Biochemist: Let's start with the target, an AA1-like domain-containing protein from Chaetomiaceae, and a 64-residue minibinder set against it. Both chains are numbered from the first residue shown.
Target sequence: MVQAILGVATAISGAAAFPMYLIPNSMLKASFDNKDCIFPKGFVIQGFQIWSPTKANNHTTTVIDFHYSDYSTKIETGCHYNSTSVNVGPEGLVARYACNNAIVQFIWQNGTLTLIERACPELDLSRPFEAAGSVRPELTCVDAEPSSERGEGKSCFPTEGRMIAANFTSLQPTPR
Starting binder: MRKIKFFGEYEIVEKNGEKYLLVRVEDDDGEGYVLTPLDNVDDPEVIEEAIKAAEELVEELEKQ

In silico complex, binder last:
């Protein structure tokens, strides 16, 4: 186990290099002429919480809230899903929703949270590119008191830690 | 693009003061690169570890 680090005097021996995703040649070339272009490496989610209706409450929808940070690109934004959210994904594909900063979008499906960040939006490319990465948070759920807006449901949040970190693993053209 | 060092078919380049190992990949959609950030380009062990990590990623991509 290369990552096995011991004790308080832990030295990270053989720290593994962290390769990024595949970058098309055309985008790589364009990026070297623009110093503001920084390829997204990973992200941190804070305050993730999701409210889900119980089976008895089939008149309301899931609500999701979290804060997103990409320390490499310096993008930070709140992200929300509720009954007024607009699916900005391509027709026929899984639904995805914009954060308050629309450069960041997300997908929540089958317990997997996928974050999407438009890569180097300042480049004037014929087709924009986006980085994507996924995480499956382990959640603890408790009964939520009904309110006039929601009815019966459960409030879920990460079992441990306030922060969830993940790497971007792909870079693809943005779907039309 | 500023080339700094060549090791076999791999390149080391610099962007905004950061150095990267480039591993070239070709597929049906054309040419691309896997970038691996480098901390110390003068240390052969750092370069070898970066090459191994990048090659492992390429192998995983080829399985997809």
């Amino acid at each position: 186990m290369v990552q096995a680090i011991l004790g308080v005097a832990t030295a990270i021996s053989g720290a593994a290099a962290f390769p990024m995703y595949l970058i098309p040649n055309s985008m790589l070339k364009a990026s070297f002429d623009n110093k503001d272009c920084i390829f997204p490496k990973g992200f941190v989610i804070q305050g993730f919480q999701i409210w889900s209706p119980t089976k008895a409450n089939n008149h309301t929808t899931t609500v999701i809230d979290f804060h997103y940070s990409d320390y490499s690109t310096k993008i930070e934004t709140g992200c929300h899903y509720n009954s007024t959210s607009v699916n900005v994904g391509p027709e026929g594909l899984v639904a995805r929703y914009a954060c308050n900063n629309a450069i960041v979008q997300f997908i929540w499906q089958n317990g997997t949270l996928t974050l999407i960040e438009r890569a180097c939006p300042e480049l004037d490319l014929s087709r924009p590119f986006e980085a994507a990465g996924s995480v499956r948070p382990e959640l603890t759920c408790v009964d939520a008191e009904p309110s006039s807006e929601r009815g019966e449901g459960k409030s879920c949040f990460p079992t441990e830690g306030r922060m969830i970190a993940a790497n971007f693993t792909s870079l693809q053209p943005t779907p039309r | 693009m500023r080339k700094i060092k060549f090791f076999g078919e791999y390149e080391i380049v610099e962007k905004n003061g950061e150095k990267y190992l480039l591993v070239r990949v070709e597929d049906d959609d054309g040419e691309g690169y896997v970038l691996t950030p480098l901390d110390n380009v003068d240390d052969p062990e750092v370069i070898e570890e970066a090459i191994k990590a990048a090659e492992e990623l390429v192998e995983e991509l080829e399985k997809q």
How does this starting design, our first template, sit on the target?

Structural biologist: One caution first: the poses and the rankings alike come from a structure prediction model, and no experiment has tested them. In the modelled complex, the binder's third strand runs along the target strand holding Met20 to Pro24. Binder Glu31, Tyr33 and Leu35 make backbone-to-backbone hydrogen bonds with target Asn25, Ile23 and Met20. On the first strand, binder Lys15 reaches the target backbone at Ser31, Asn34 and Cys37, and Val13 rests on target Phe32. The binder's helix sets Ala53 and Leu57 against target Pro19.

Biochemist: Take Glu14Ala, on the binder's first strand. Glu14 only grazes target Phe32. Is the mutant a better binder than the template?

Structural biologist: No, it's predicted to be a much poorer one, so the template stays. The model finds no pose it trusts for Ala14. So slight a contact doesn't explain so large a drop; the substitution does remove a negative charge, but its role is unclear.

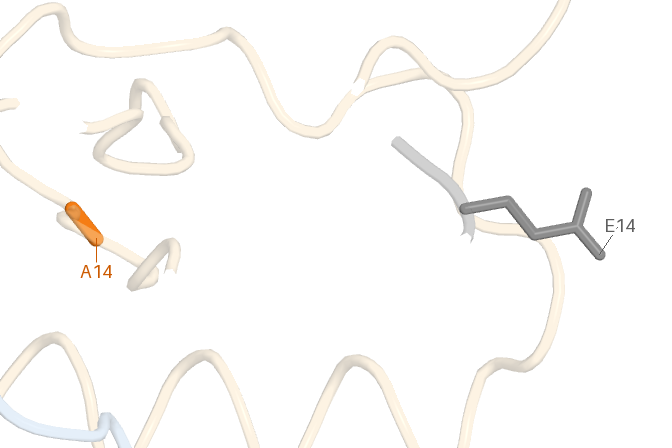
Glu14Ala laid onto the earlier design's pose, with the old side chain in gray and the new one in orange; no target residue, which would be blue, is close enough to be drawn. Dashes in these pictures mark polar contacts in a single prediction; the text goes by what most predictions agree on, which may be fewer bonds.

Biochemist: Next is Ala53Pro, on the helix. Ala53 packs against target Ala17 and Pro19. What verdict would you give it?

Structural biologist: Unfavourable; predicted binding goes down sharply, and Ala53 is kept. No reliable placement comes out for Pro53. Proline tends to disrupt helices, so the helix probably suffers.

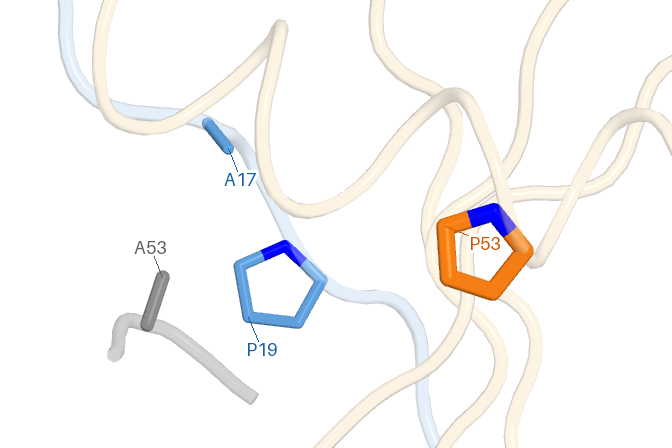
Ala53Pro laid onto the earlier design's pose, with target Ala17 and Pro19.

Biochemist: How does Leu22Gln affect the binder? Leu22 is on the second strand, against target Leu28.

Structural biologist: It probably matches the template, by prediction, so nothing is carried forward. Gln22 keeps only a light touch on target Leu28, and binder Leu35 loses its packing on target Phe39. Swapping a nonpolar side chain for a polar one would explain the weaker contact, yet the ranking hardly moves, so this spot seems tolerant.

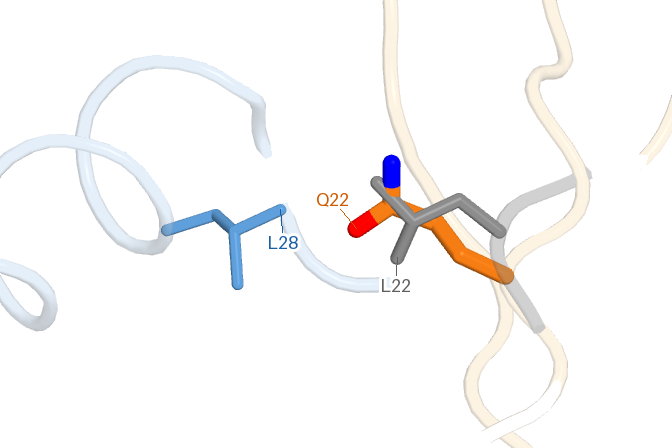
Leu22Gln in close-up, with target Leu28.

Biochemist: Now Ala54Val, one position along the helix from Ala53. Ala54 just brushes target Pro19. Is this mutant the better binder?

Structural biologist: No, it's a far poorer binder in the predictions, and the template is unchanged. Val54 has no dependable pose. The likely problem is size: valine is bulkier than alanine, and there may be no room for it here.

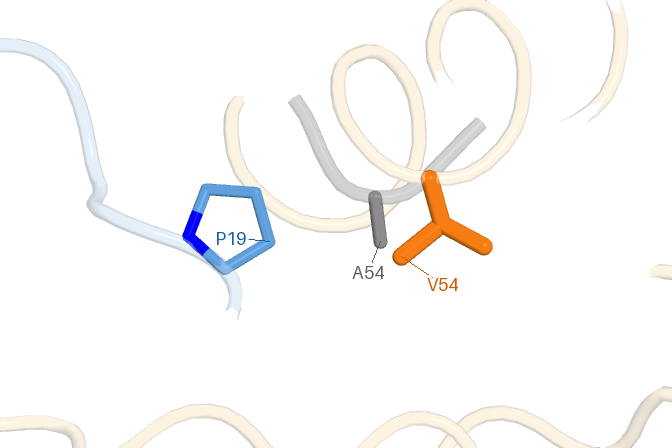
Ala54Val laid onto the earlier design's pose, with target Pro19.

Biochemist: Leu35Arg moves us to the third strand. Leu35 bonds through its backbone to target Met20, while its side chain packs on target Ile23 and Phe39. Your verdict?

Structural biologist: Unfavourable, by a wide margin, in the modelled ranking; Leu35 remains. The model can't place the Arg35 mutant with confidence. A charged side chain probably sits badly among those nonpolar neighbours.

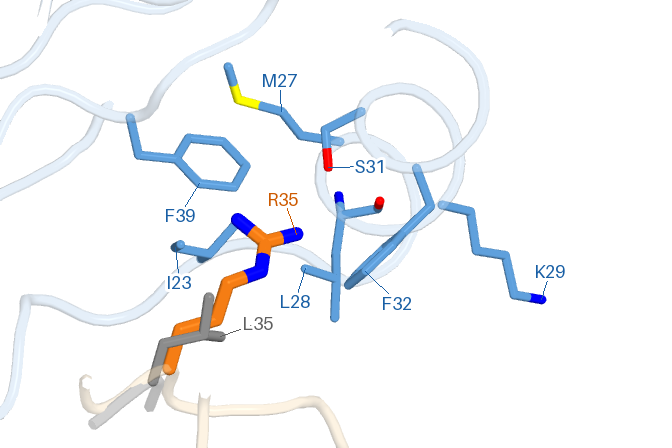
Leu35Arg laid onto the earlier design's pose, with target Ile23, Met27, Leu28, Lys29, Ser31, Phe32 and Phe39.

Biochemist: Consider Glu18Lys on the second strand, where Glu18 comes lightly against target Lys41. How does it compare?

Structural biologist: It probably underperforms the template badly, according to the model, so Glu18 is retained. The predicted pose is not a confident one. The substitution sets a positive charge near the target's own lysine, and repulsion is a fair guess at the cause.

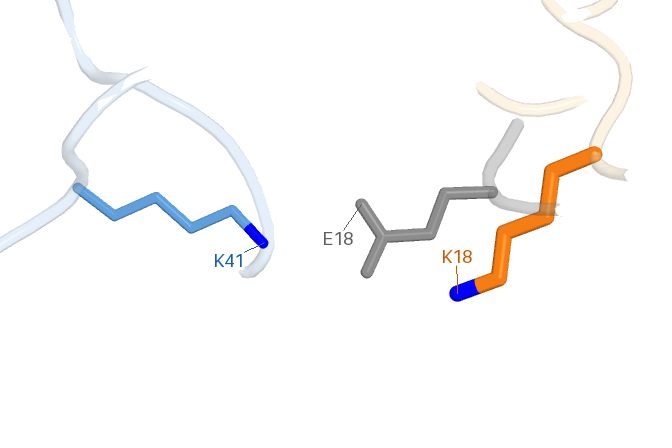
Glu18Lys in close-up, with target Lys41.

Biochemist: Back to position 35 with Leu35Lys. The template's leucine still has its backbone bond to target Met20 and its packing on Ile23 and Phe39. Does lysine make a better binder?

Structural biologist: No, much poorer by prediction, and the template stands. Again the model commits to no pose. Lysine, like arginine, brings a charge to a nonpolar patch, which likely costs more than its long chain can repay.

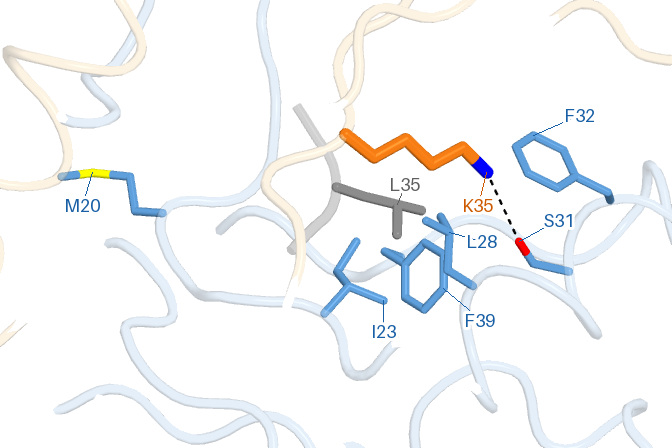
Leu35Lys in close-up, with target Met20, Ile23, Leu28, Ser31, Phe32 and Phe39.

Biochemist: What about an uncharged ring there, Leu35Tyr? It replaces the same leucine, with the same contacts to target Met20, Ile23 and Phe39.

Structural biologist: Unfavourable; predicted binding falls steeply, and leucine is kept. Tyr35 gets no trustworthy placement. Tyrosine is larger than leucine and carries a hydroxyl, so either its bulk or its polarity could be at fault.

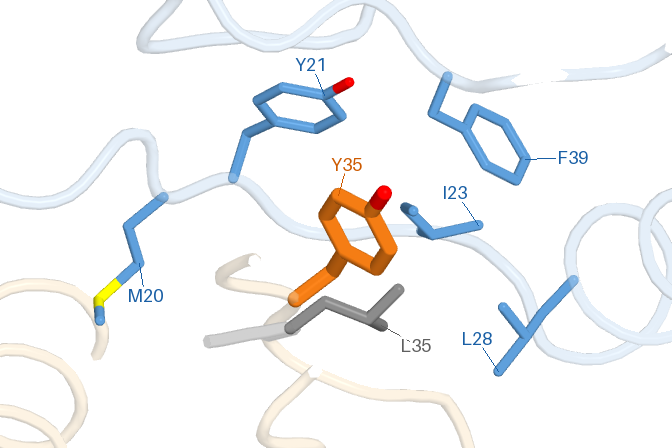
Leu35Tyr in close-up, with target Met20, Tyr21, Ile23, Leu28 and Phe39.

Biochemist: And Leu35His, a smaller ring in place of that leucine, facing the same three target residues?

Structural biologist: It probably falls far below the template, in the model's estimate, so there is no change to carry forward. His35 has no firm pose either. Arginine, lysine, tyrosine and histidine are all more polar than leucine, and that shared trait is the simplest inference.

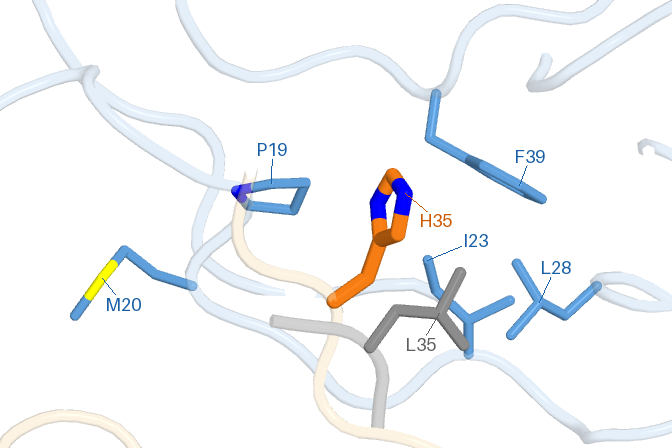
Leu35His in close-up, with target Pro19, Met20, Ile23, Leu28 and Phe39.

Biochemist: Lys15Arg keeps the positive charge on the first strand. Lys15 hydrogen-bonds to the target backbone at Ser31, Asn34 and Cys37, and lies against Ser31 and Phe32. Is arginine an improvement?

Structural biologist: No, it's predicted to be a much poorer binder, and Lys15 stays. The Arg15 pose isn't one the model trusts. Charge alone evidently isn't enough; arginine's bulkier head group may not fit where lysine's does.

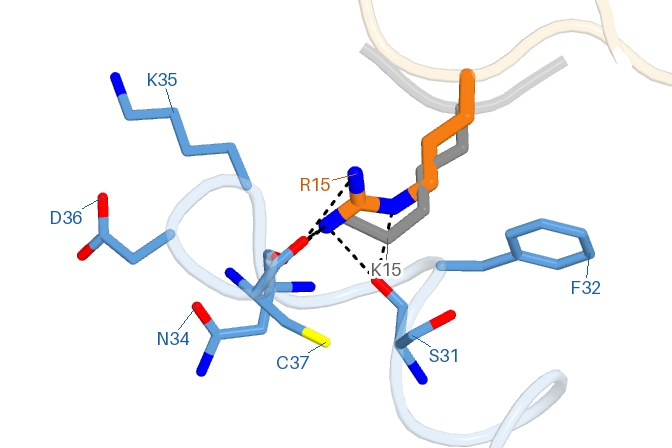
Lys15Arg in close-up, with target Ser31, Phe32, Asn34, Lys35, Asp36 and Cys37.

Biochemist: Val25Ala trims a second-strand side chain that packs on target Leu22. What's the verdict?

Structural biologist: Unfavourable; binding is expected to drop a great deal, so valine is retained. Ala25 yields no settled pose. The smaller side chain offers less nonpolar surface to target Leu22, which is a plausible reason.

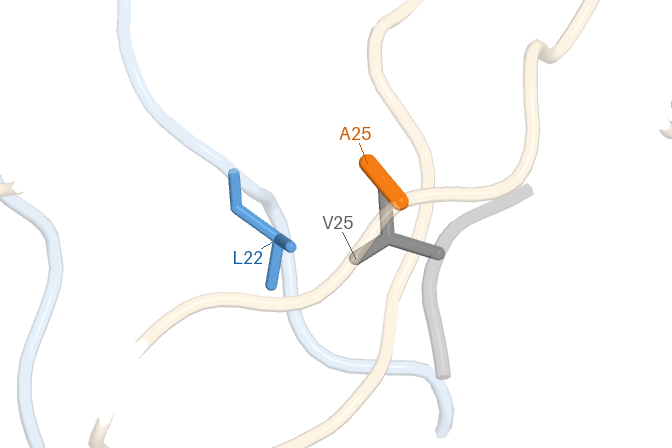
Val25Ala in close-up, with target Leu22.

Biochemist: On the helix again, Ala50His. Ala50 makes only slight contact with target Ala17. How does histidine affect things?

Structural biologist: It probably underperforms the template, by a clear though less drastic predicted margin, and Ala50 is kept. His50 isn't confidently placed. A polar ring is perhaps a poor partner for the nonpolar target alanine.

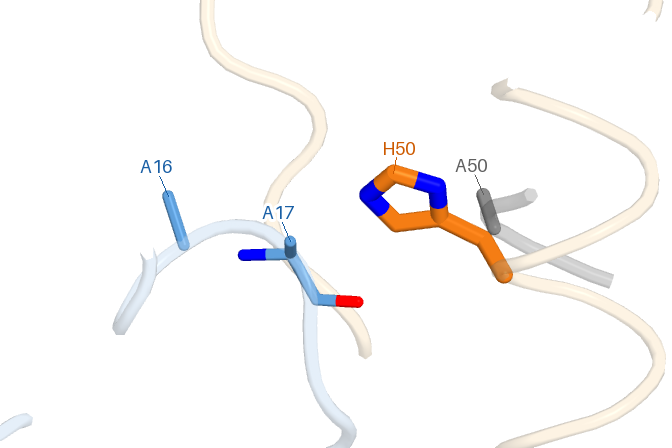
Ala50His in close-up, with target Ala16 and Ala17.

Biochemist: Then Tyr33Leu, mid-way along the third strand. Tyr33 has a backbone bond to target Ile23 and packs on Asn25 and Leu28. Is the leucine mutant better?

Structural biologist: No, far poorer in the predictions, so the tyrosine remains. No reliable pose emerges for Leu33. Leucine is nonpolar but lacks the aromatic ring and hydroxyl, and one or both probably matter beside target Asn25 and Leu28.

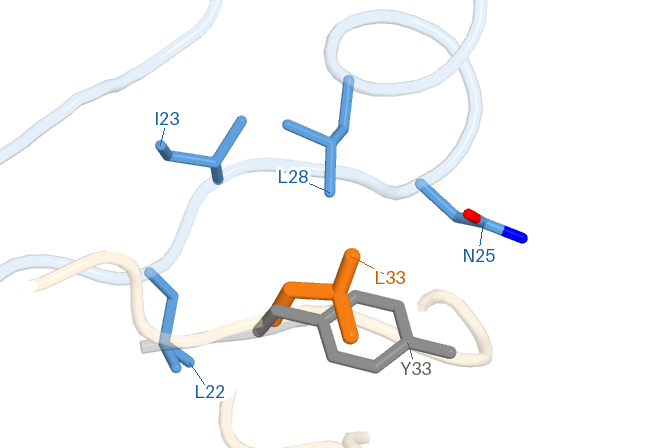
Tyr33Leu in close-up, with target Leu22, Ile23, Asn25 and Leu28.

Biochemist: Position 50 once more, now Ala50Leu, replacing the alanine that lightly meets target Ala17. Your verdict?

Structural biologist: Favourable; predicted binding goes up, and this mutant becomes the new template. Leu50 packs properly on target Ala17. Elsewhere, binder Lys15 and Tyr20 now pack on target Phe39 and Thr36 on Phe18, though Leu35 gives up Ile23. Histidine also added size here and did worse, so the likely gain is from bulk that is nonpolar.

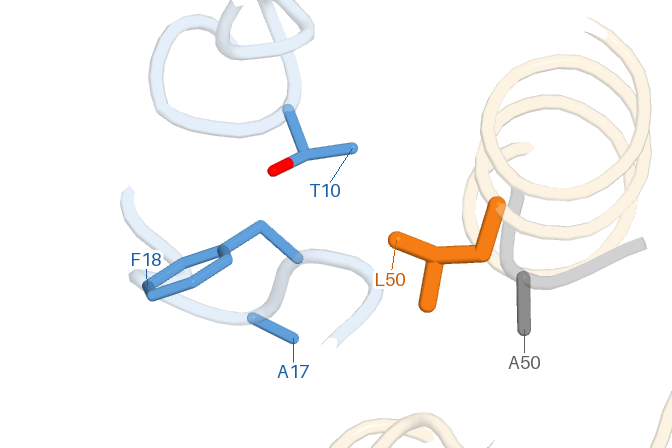
Ala50Leu in close-up, with target Thr10, Ala17 and Phe18.

Biochemist: With Leu50 in the template, take Asp29Glu. Asp29 is in a loop and has no steady contact with the target. How does the longer acid compare?

Structural biologist: It probably does worse than the template, by the model's ranking, so Asp29 stays. Glu29 has no steady target contact either and the charge is the same, so the contacts leave the drop unexplained.

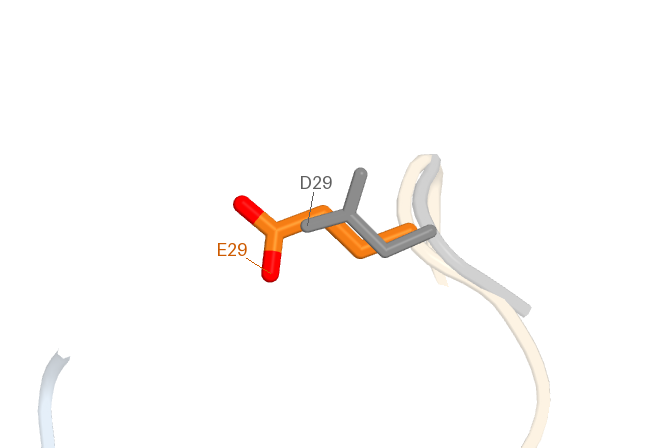
Asp29Glu in close-up; no target residue is close enough to be drawn.

Biochemist: Gly32Ala, on the third strand between Glu31 and Tyr33. Gly32 lightly touches target Ile23, Pro24 and Asn25. Is this a better binder than the Leu50 template?

Structural biologist: Yes, it's the better binder by prediction, and it replaces the template. Ala32 makes the same light contacts with the same three target residues, so they don't account for the gain. All we can say is that one extra methyl group is accommodated.

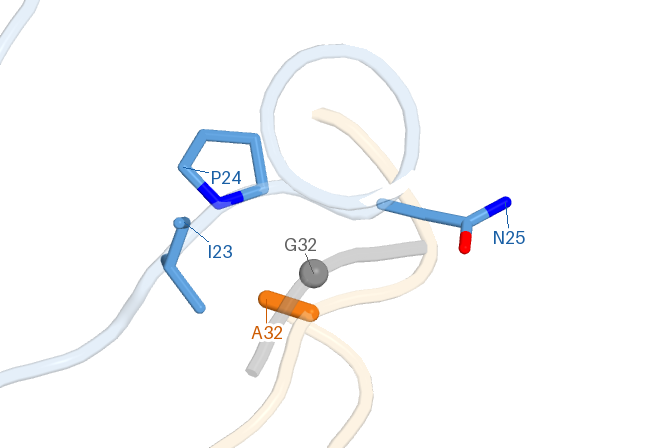
Gly32Ala in close-up, with target Ile23, Pro24 and Asn25.

Biochemist: So which design stands as the best overall?

Structural biologist: The one carrying both Ala50Leu and Gly32Ala, predicted to be far better than the starting design. In its confident modelled pose, binder Glu18 forms a salt bridge with target Lys41, and Leu61 joins the helix contacts by packing on target Leu22.
Final binder: MRKIKFFGEYEIVEKNGEKYLLVRVEDDDGEAYVLTPLDNVDDPEVIEELIKAAEELVEELEKQ

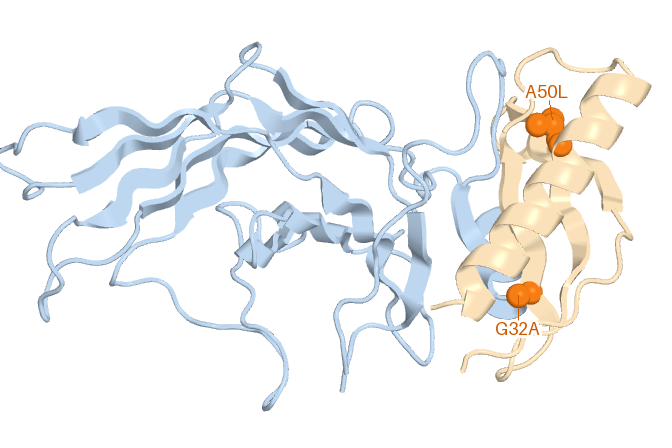
The whole final complex, with the target in pale blue, the binder in pale orange, and the side chains that differ from the start as orange spheres.

Biochemist: What does this target want from a binder, then?

Structural biologist: The predictions favor a third strand that pairs with the target's Met20 to Asn25 stretch, with leucine at 35 and tyrosine at 33. All four polar replacements at 35 fail there, and leucine can't stand in for the tyrosine. They favor lysine at 15, since even arginine is rejected, and valine at 25 rather than a smaller residue. Near target Lys41, keep the acid at 18 and avoid a positive charge.

On the helix, near target Ala17 and Pro19, position 50 wants a nonpolar side chain larger than alanine, not histidine. Positions 53 and 54 are best left as alanine, avoiding proline at the first and added bulk at the second. Position 22 looks forgiving, at least toward glutamine. Glu14, Asp29 and Ala32 are also favored, but the contacts don't tell us why, so I'd hold those three as observations rather than rules.